The target is a bacterial nucleotidyltransferase family protein.

Target sequence: MKLTREYVLEQLEQHAEELRAFGVTRIGLFGSVARGEASEDSDLDFVIELKEYTSDAFFDTAFFLEDLFGCKVDIGTIRSIRPELKDQILSEAVYAETI

Starting nanobody, numbered sequentially along the chain: QVQLVESGGGLVQAGGSLRLSCAASGRTDSIKDVGWFRQAQGKEREFVATISWIDGSTYYTNSVKGRFTISRDDATNTVYLQMNSLKPEDTAIYYCAALVEKRNEDTGFLVFTAYWGQGTQVTVSS

Modelled complex:
């Protein structure tokens, strides 16, 4: 599996319409893949914003990303970031430019 | 860390009923929501129903409201989907999924990950 930051961001851009259909308004990559430190066993870590924070939007987004990249994904939301970590996480995340 | 096993699928005539089960095992104390999804041949997987592990609230897609009921049994960590008044368009592979809350080991912040079962086939003949 080719899991570079550039590849992941490119795939997110190519599938922007599907992500928007689930209600995703922003998506950023963080963690080891974003830092260029990924191994074959690395999970993908995303931070997302949703138009509506519903279980079906979460499930749809998680399933889509796992299917697209063939690996486990972790999904955080802006609302779930501890306030003291928020500026750090948001500054480290690399966002897809499409909405 | 969470395993989900679906059962209860099969062949049924239109107007009939089936009850699907999803047994959860492993680290089930971190489950927040469980849902059912389905995928018909040649179509994208679609949401069917969810139930909150916290307060038991439920949500259904419009096409199944009034016909399907999601429920849970805390003693067995099992979620059910009662499907009544089945139609041929309900034919699909039905997947159980769980949203599990965990702390990301790399960053320490709270994230969700999804666990999926292998699916169970439901076929509704006309």
């Amino acid at each position: 599996m080719k899991l570079t930051r550039e590849y992941v961001l490119e795939q997110l851009e190519q599938h922007a319409e599907e992500l928007r259909a689930f209600g995703v308004t922003r998506i950023g990559l963080f963690g080891s893949v974003a830092r260029g430190e990924a191994s074959e066993d690395s999970d993908l870590d995303f931070v997302i914003e949703l138009k509506e924070y519903t279980s079906d939007a979460f499930f749809d987004t998680a399933f889509f990303l796992e299917d697209l990249f063939g690996c486990k994904v972790d999904i955080g939301t802006i609302r779930s970031i501890r306030p003291e970590l928020k500026d750090q996480i948001l500054s480290e995340a690399v966002y897809a430019e499409t909405i | 860390q969470v395993q989900l096993v679906e059962s209860g699928g099969g062949l049924v005539q239109a107007g009939g009923s089936l009850r699907l089960s999803c047994a959860a095992s492993g680290r089930t104390d971190s489950i927040k929501d469980v849902g059912w999804f389905r995928q018909a041949q040649g179509k994208e997987r679609e949401f069917v129903a969810t139930i909150s592990w916290i307060d038991g609230s439920t949500y259904y897609t419009n096409s199944v409201k009034g016909r399907f009921t999601i429920s849970r049994d805390d003693a067995t960590n099992t979620v059910y989907l009662q499907m009544n008044s089945l139609k041929p368009e309900d034919t699909a592979i039905y997947y159980c999924a769980a949203l599990v809350e965990k702390r990301n080991e790399d960053t320490g912040f709270l994230v969700f990950t999804a666990y999926w079962g292998q699916g169970t086939q439901v076929t509704v003949s006309s």

All structures and effects on binding here are a model's predictions, and none has been measured.

## Trial 1

CDR3 receives leucine in place of Phe109, which packs against the target's Phe30, Gly76, Ile81 and Ile89, and tyrosine in place of Phe112, which touches target Phe58 and pairs backbones with Ile75. The verdict is a predicted gain, and this becomes the template. Leu109 keeps Phe30 and Ile89, while Tyr112 retains its predecessor's contacts. Leucine may fit the hydrophobic patch more comfortably, but neither change is isolated.

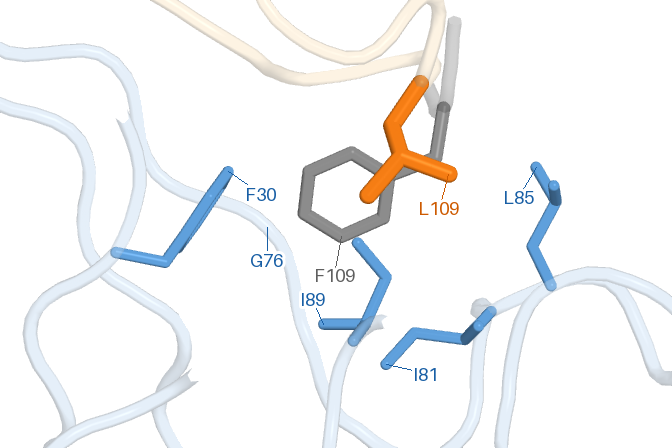
Leucine in place of Phe109 (old side chain gray, new orange), with target Phe30, Gly76, Ile81, Leu85 and Ile89 in blue. The close-ups each come from a single predicted structure, whose polar contacts are dashed; the text follows the consensus of the predictions, so the two can differ.

## Trial 2

Isoleucine goes in place of Ala97, which touches target Phe59, and tryptophan in place of Leu110, which has no persistent contact. Due to these changes, the predicted interaction is severely undermined. Ile97 still touches Phe59, and Trp110 gains target Arg82 and a backbone hydrogen bond to Ser80. The contacts do not explain the loss.

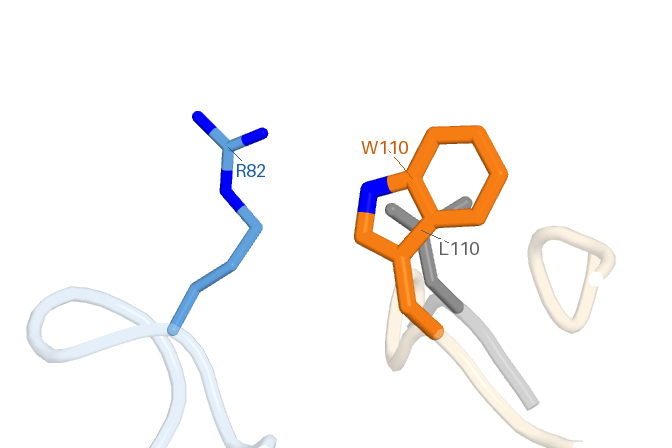
Tryptophan in place of Leu110, with target Arg82.

## Trial 3

This trial puts valine in place of Tyr112, the partner of target Phe58 and Ile75, and serine in place of Tyr115, which grazes target Lys72. The likely effect is that predicted binding stays about the same, and the template stands. Val112 packs against Phe58 and Ile75 and keeps the backbone bond, suggesting that neither ring is essential.

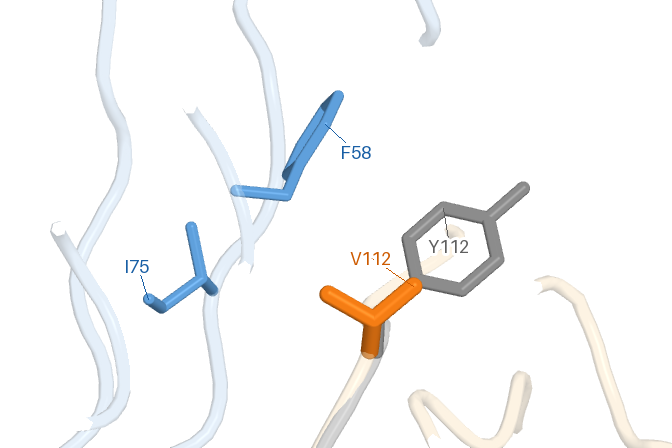
Valine in place of Tyr112, with target Phe58 and Ile75.

## Trial 4

The changes are valine in place of Leu99, which rests on target Phe58 and Phe59, and glutamine in place of Asp106, which forms a salt bridge with target Arg35. The verdict is a predicted loss. Val99 still reaches both rings, but Gln106 has no stable partner. Either the missing charge pair or the shorter hydrophobic side chain could be responsible.

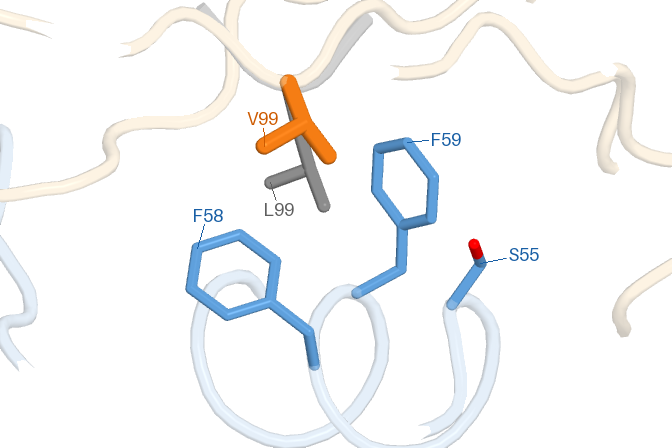
Valine in place of Leu99, with target Ser55, Phe58 and Phe59.

## Trial 5

The binder takes tryptophan in place of Thr107, which touches target Phe30 and Ile89, and tyrosine in place of Thr113, which brushes target Lys72, Val73 and Asp74. With this pair, the modelled interaction is badly undermined. The variant has no reliable pose, so its contacts cannot be read. One or both rings may be too large for the space.

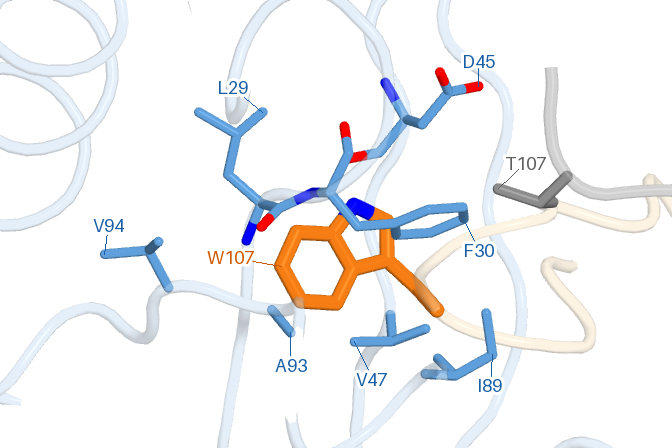
Tryptophan in place of Thr107, laid onto the template's pose, with target residues including Phe30, Asp45 and Ile89.

## Trial 6

Asparagine goes in place of the binder's Tyr59, a CDR2 residue touching target Asp56, and phenylalanine in place of Leu99, against target Phe58 and Phe59. Binding is predicted to get weaker. Asn59 loses its contact, and although Phe99 touches both rings, the binder's Tyr112 comes away from Phe58. The larger residue at 99 may crowd that neighbor.

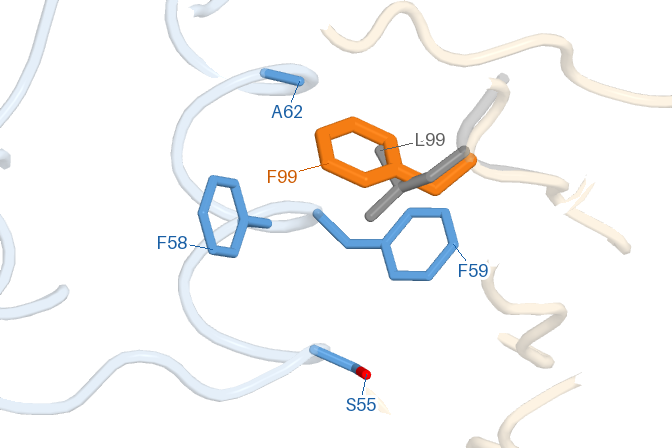
Phenylalanine in place of Leu99, with target Ser55, Phe58, Phe59 and Ala62.

## Trial 7

Threonine goes in place of Val111, which lies along the target strand from Asp74 to Gly76, and leucine in place of Ala114, whose backbone hydrogen-bonds to target Lys72. The verdict is a predicted gain, and both changes enter the template. Thr111 keeps the same neighbors. Leu114 adds packing against Phe59, Ala62, Phe63 and Glu66 on a target helix, and the binder's Trp116 gains a hydrogen bond to Glu66. Covering this largely hydrophobic face is a plausible reason, though threonine may contribute.

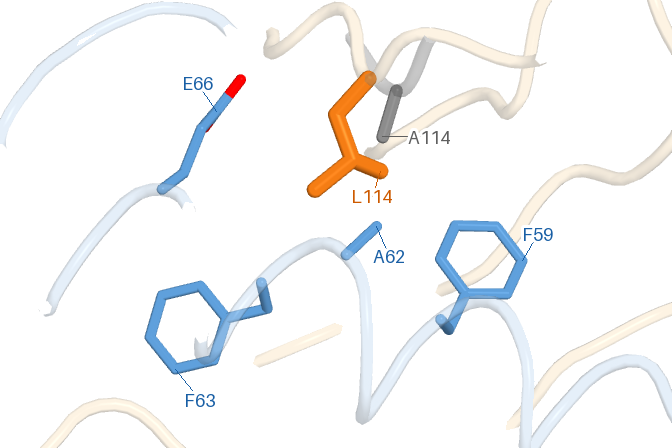
Leucine in place of Ala114, with target Phe59, Ala62, Phe63 and Glu66.

## Trial 8

The single change is lysine in place of Asp33, a CDR1 residue that hydrogen-bonds to target Ser55 and touches Phe59. Due to this change, the predicted interaction is reinforced, and lysine joins the template. Lys33 packs along Ser55, Asp56 and Phe59 and forms a salt bridge with Asp56. Putting a positive charge where a negative one sat near that aspartate probably explains the gain.

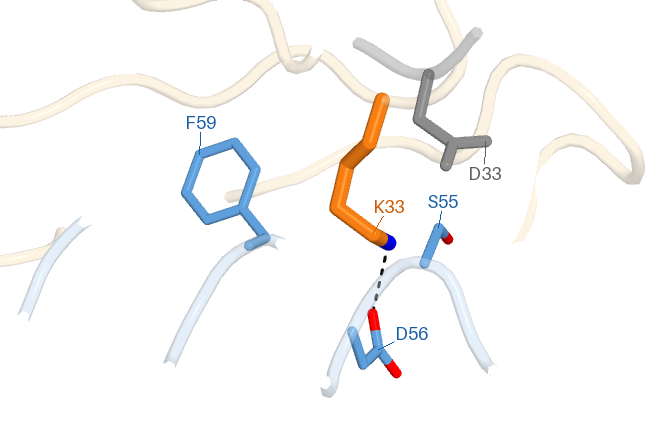
Lysine in place of Asp33, with target Ser55, Asp56 and Phe59.

## Trial 9

This trial puts glutamine in place of Lys33, the salt-bridge partner of target Asp56. The expected effect is weaker binding. Gln33 packs against the same residues and hydrogen-bonds to Ser55 and Asp56, but these neutral bonds apparently cannot replace the charge pair.

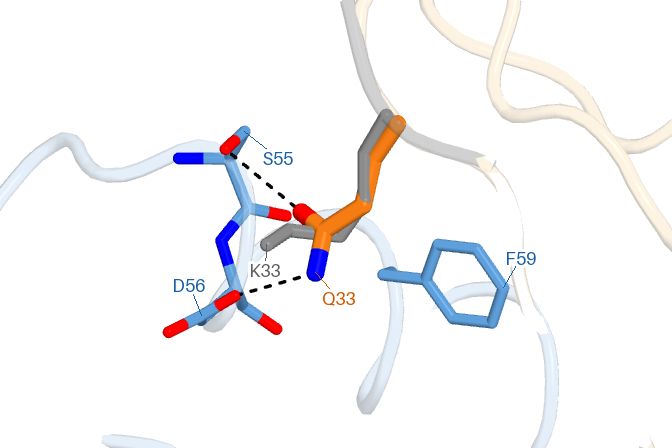
Glutamine in place of Lys33, with target Ser55, Asp56 and Phe59.

## Trial 10

Arginine goes in place of Lys33, opposite target Asp56, and proline in place of Leu110, which now pairs backbones with target Thr77 and touches Ser80. The verdict is a large predicted loss. Arg33 keeps the salt bridge, whereas Pro110 only skims the target and loses the Thr77 bond. Proline, which restricts the backbone and lacks an amide hydrogen, is the likelier cause.

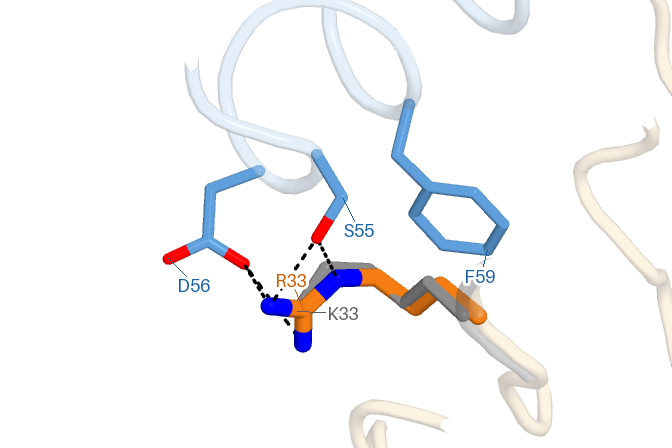
Arginine in place of Lys33, with target Ser55, Asp56 and Phe59.

## Trial 11

The changes are aspartate in place of Lys33, paired with target Asp56, and serine in place of Thr113, which touches target Lys72 and hydrogen-bonds to Asp74. Together they undermine the predicted interaction. Asp33 regains its Ser55 hydrogen bond but forfeits the salt bridge, and Ser113 makes only glancing contact. Undoing the change from trial 8 could be enough to explain this.

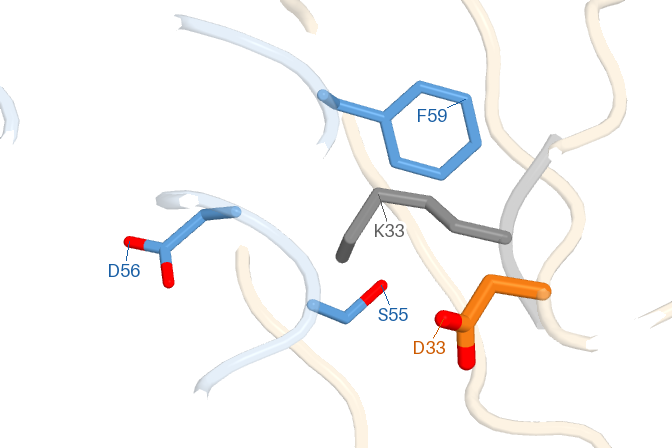
Aspartate in place of Lys33, with target Ser55, Asp56 and Phe59.

## Trial 12

CDR3 receives tyrosine in place of Leu110, beside target Thr77 and Ser80, and aspartate in place of Thr111, against target Ile75 and Gly76. Binding is predicted to get much weaker. Tyr110 holds no lasting contact, and Asp111 sits close to the target's Asp45 and Asp74. Charge repulsion and the lost backbone bond probably both count.

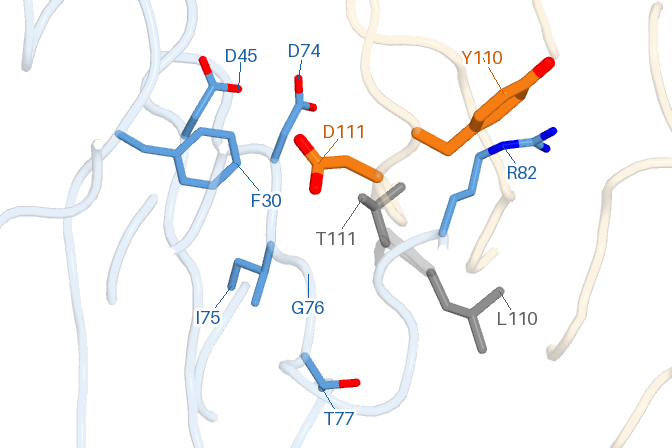
Tyrosine in place of Leu110 and aspartate in place of Thr111, with target residues including Asp45, Asp74 and Thr77.

## Trial 13

Glycine goes in place of Ser52, a CDR2 residue with no regular target contact, and serine in place of Thr113, which meets target Lys72 and Asp74. The verdict is a predicted gain, and the template takes both. Gly52 also lacks a partner, and Ser113 merely packs against Asp74, so the contacts offer no explanation. The result does suggest that Asp33 was the main liability in trial 11.

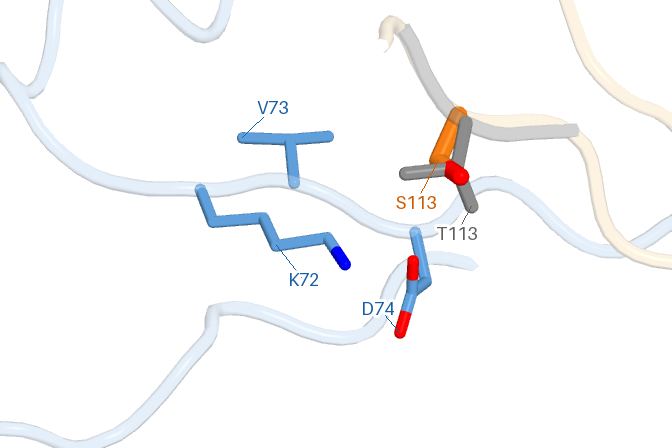
Serine in place of Thr113, with target Lys72, Val73 and Asp74.

## Trial 14

The lone change is leucine in place of Tyr112, the partner of target Phe58 and Ile75. Due to this change, the modelled interaction is undermined. Leu112 keeps both contacts, but the binder's Leu110 loses its backbone bond to target Thr77, and its Gly108 loses one to Ser80. Since valine was tolerated in trial 3, leucine's particular shape may matter more than the missing ring.

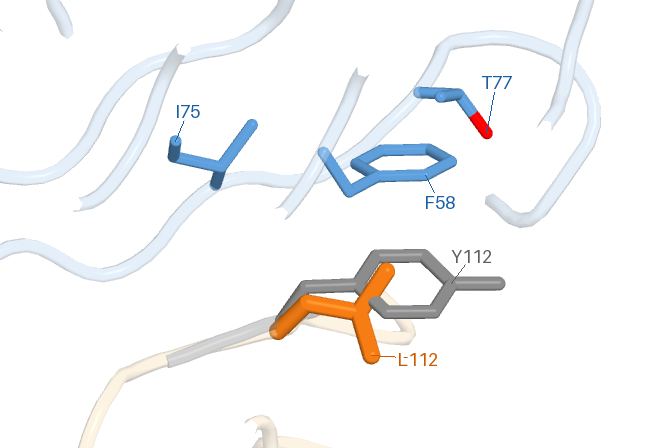
Leucine in place of Tyr112, with target Phe58, Ile75 and Thr77.

## Trial 15

Valine goes in place of Leu110, whose backbone bonds to target Thr77 and Ser80, and glutamine in place of Leu114, which covers target Phe59, Ala62, Phe63 and Glu66. The expected effect is far weaker binding. The model finds no dependable pose. A polar amide probably suits the hydrophobic helix face poorly, though valine's branching next to the backbone may also interfere.

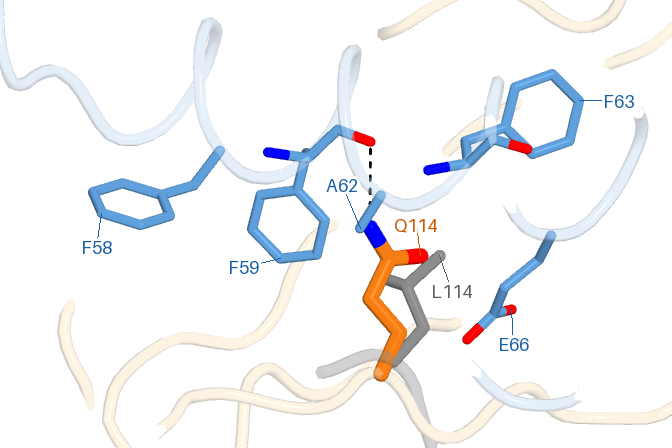
Glutamine in place of Leu114, with target Phe58, Phe59, Ala62, Phe63 and Glu66.

## Trial 16

This trial puts arginine in place of Leu110, beside target Thr77 and Ser80, and phenylalanine in place of Tyr112, against target Phe58 and Ile75. The predicted verdict is neutral, and the template stays. Both new residues preserve the old contacts. Position 110 seems to work mainly through its backbone, and the hydroxyl at 112 looks dispensable.

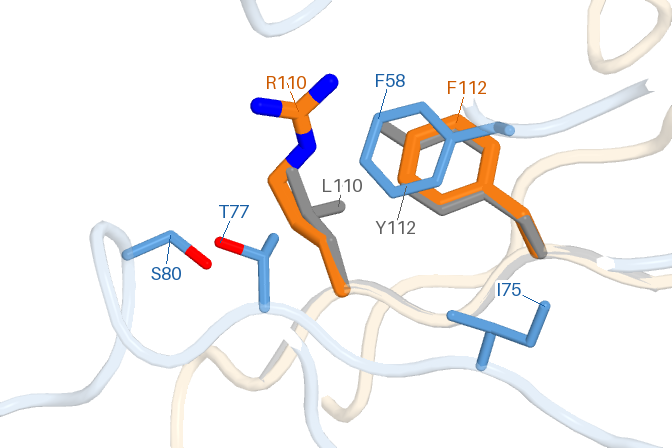
Arginine in place of Leu110 and phenylalanine in place of Tyr112, with target Phe58, Ile75, Thr77 and Ser80.

## Trial 17

The changes are glycine in place of Thr50, which packs from CDR2 against target Phe59, and tyrosine in place of Leu110, bonded to target Thr77 and Ser80. With these, the predicted interaction is sharply undermined. Gly50 loses Phe59, Tyr110 loses both backbone bonds, and the binder's Lys33 parts from target Asp56. Both the helix and strand contacts suffer, so either change could be responsible.

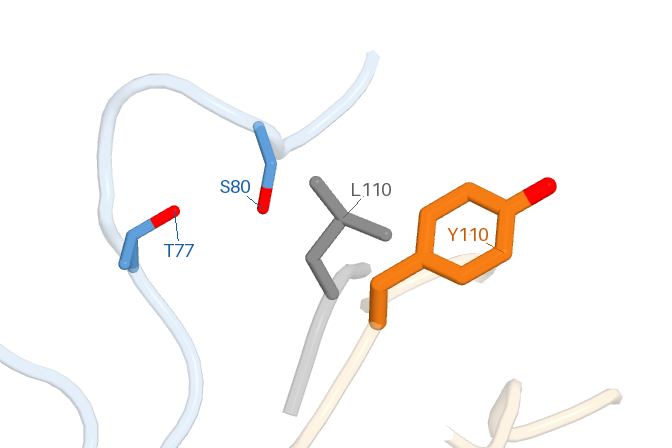
Tyrosine in place of Leu110, with target Thr77 and Ser80.

## Trial 18

The only change is phenylalanine in place of Leu114, which lies against target Phe59, Ala62, Phe63 and Glu66. Binding is predicted to get much weaker. Phe114 keeps the first three, loses Glu66 and adds a backbone hydrogen bond to target Lys72. Hydrophobicity alone seems insufficient, and the rigid ring probably fits this surface less well than leucine.

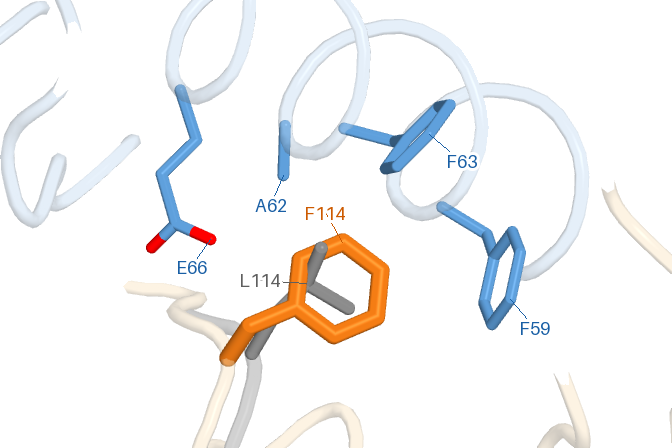
Phenylalanine in place of Leu114, with target Phe59, Ala62, Phe63 and Glu66.

## Trial 19

Tryptophan goes in place of Lys102, a CDR3 residue with no consistent target contact in the template. The verdict is a predicted gain, and the change is kept. Trp102 only grazes target Asp74, but the binder's Leu109 now reaches target Ile78 and its Ser113 hydrogen-bonds to Asp74, while contacts with Ser80 disappear. The benefit may come indirectly, through the shape of the loop.

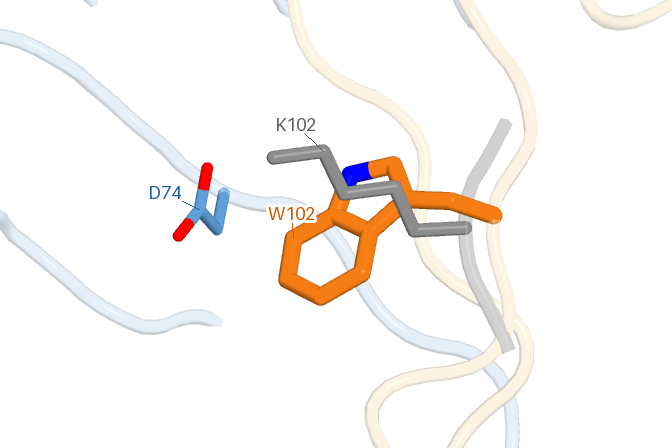
Tryptophan in place of Lys102, with target Asp74.

## What the target wants

The best design comes from trial 19. It carries Lys33, Gly52, Trp102, Leu109, Thr111, Tyr112, Ser113 and Leu114, has a confidently modelled interface, and is predicted to bind far better than the start.

Final sequence: QVQLVESGGGLVQAGGSLRLSCAASGRTDSIKKVGWFRQAQGKEREFVATIGWIDGSTYYTNSVKGRFTISRDDATNTVYLQMNSLKPEDTAIYYCAALVEWRNEDTGLLTYSLYWGQGTQVTVSS

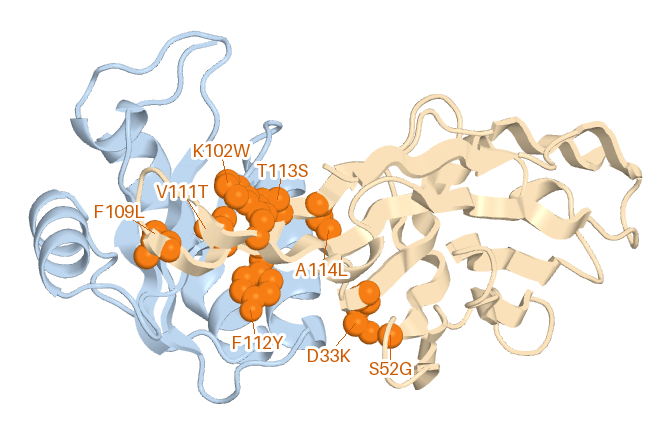
The final complex, with the target pale blue, the binder pale orange and the changed side chains as orange spheres.

The predictions favor hydrophobic cover of the target helix bearing Phe58, Phe59 and Phe63, supplied by the binder's Phe37, Thr50, Leu99, Leu114 and Trp116. Leucine is the preferred residue at 114, where phenylalanine is costly on its own. At 33 they favor lysine, whose positive charge meets target Asp56.

Along the target strand, they favor keeping the backbone bonds from binder 110 to Thr77 and from 112 to Ile75. Leucine or arginine serves at 110, whereas every variant with proline, valine or an aromatic there fares much worse, always alongside a second change. Tyrosine, phenylalanine and valine appear acceptable at 112, but leucine is disfavored. Small, uncharged residues suit 111 and 113 beside target Asp74, while the binder's Thr107 and Leu109 cover the hydrophobic patch around target Phe30 and Ile89. Tryptophan at 102 is favored despite little direct contact.

The predictions argue against negative charge at 33 or 111, both near target aspartates, and against placing large rings at 107 and 113 together.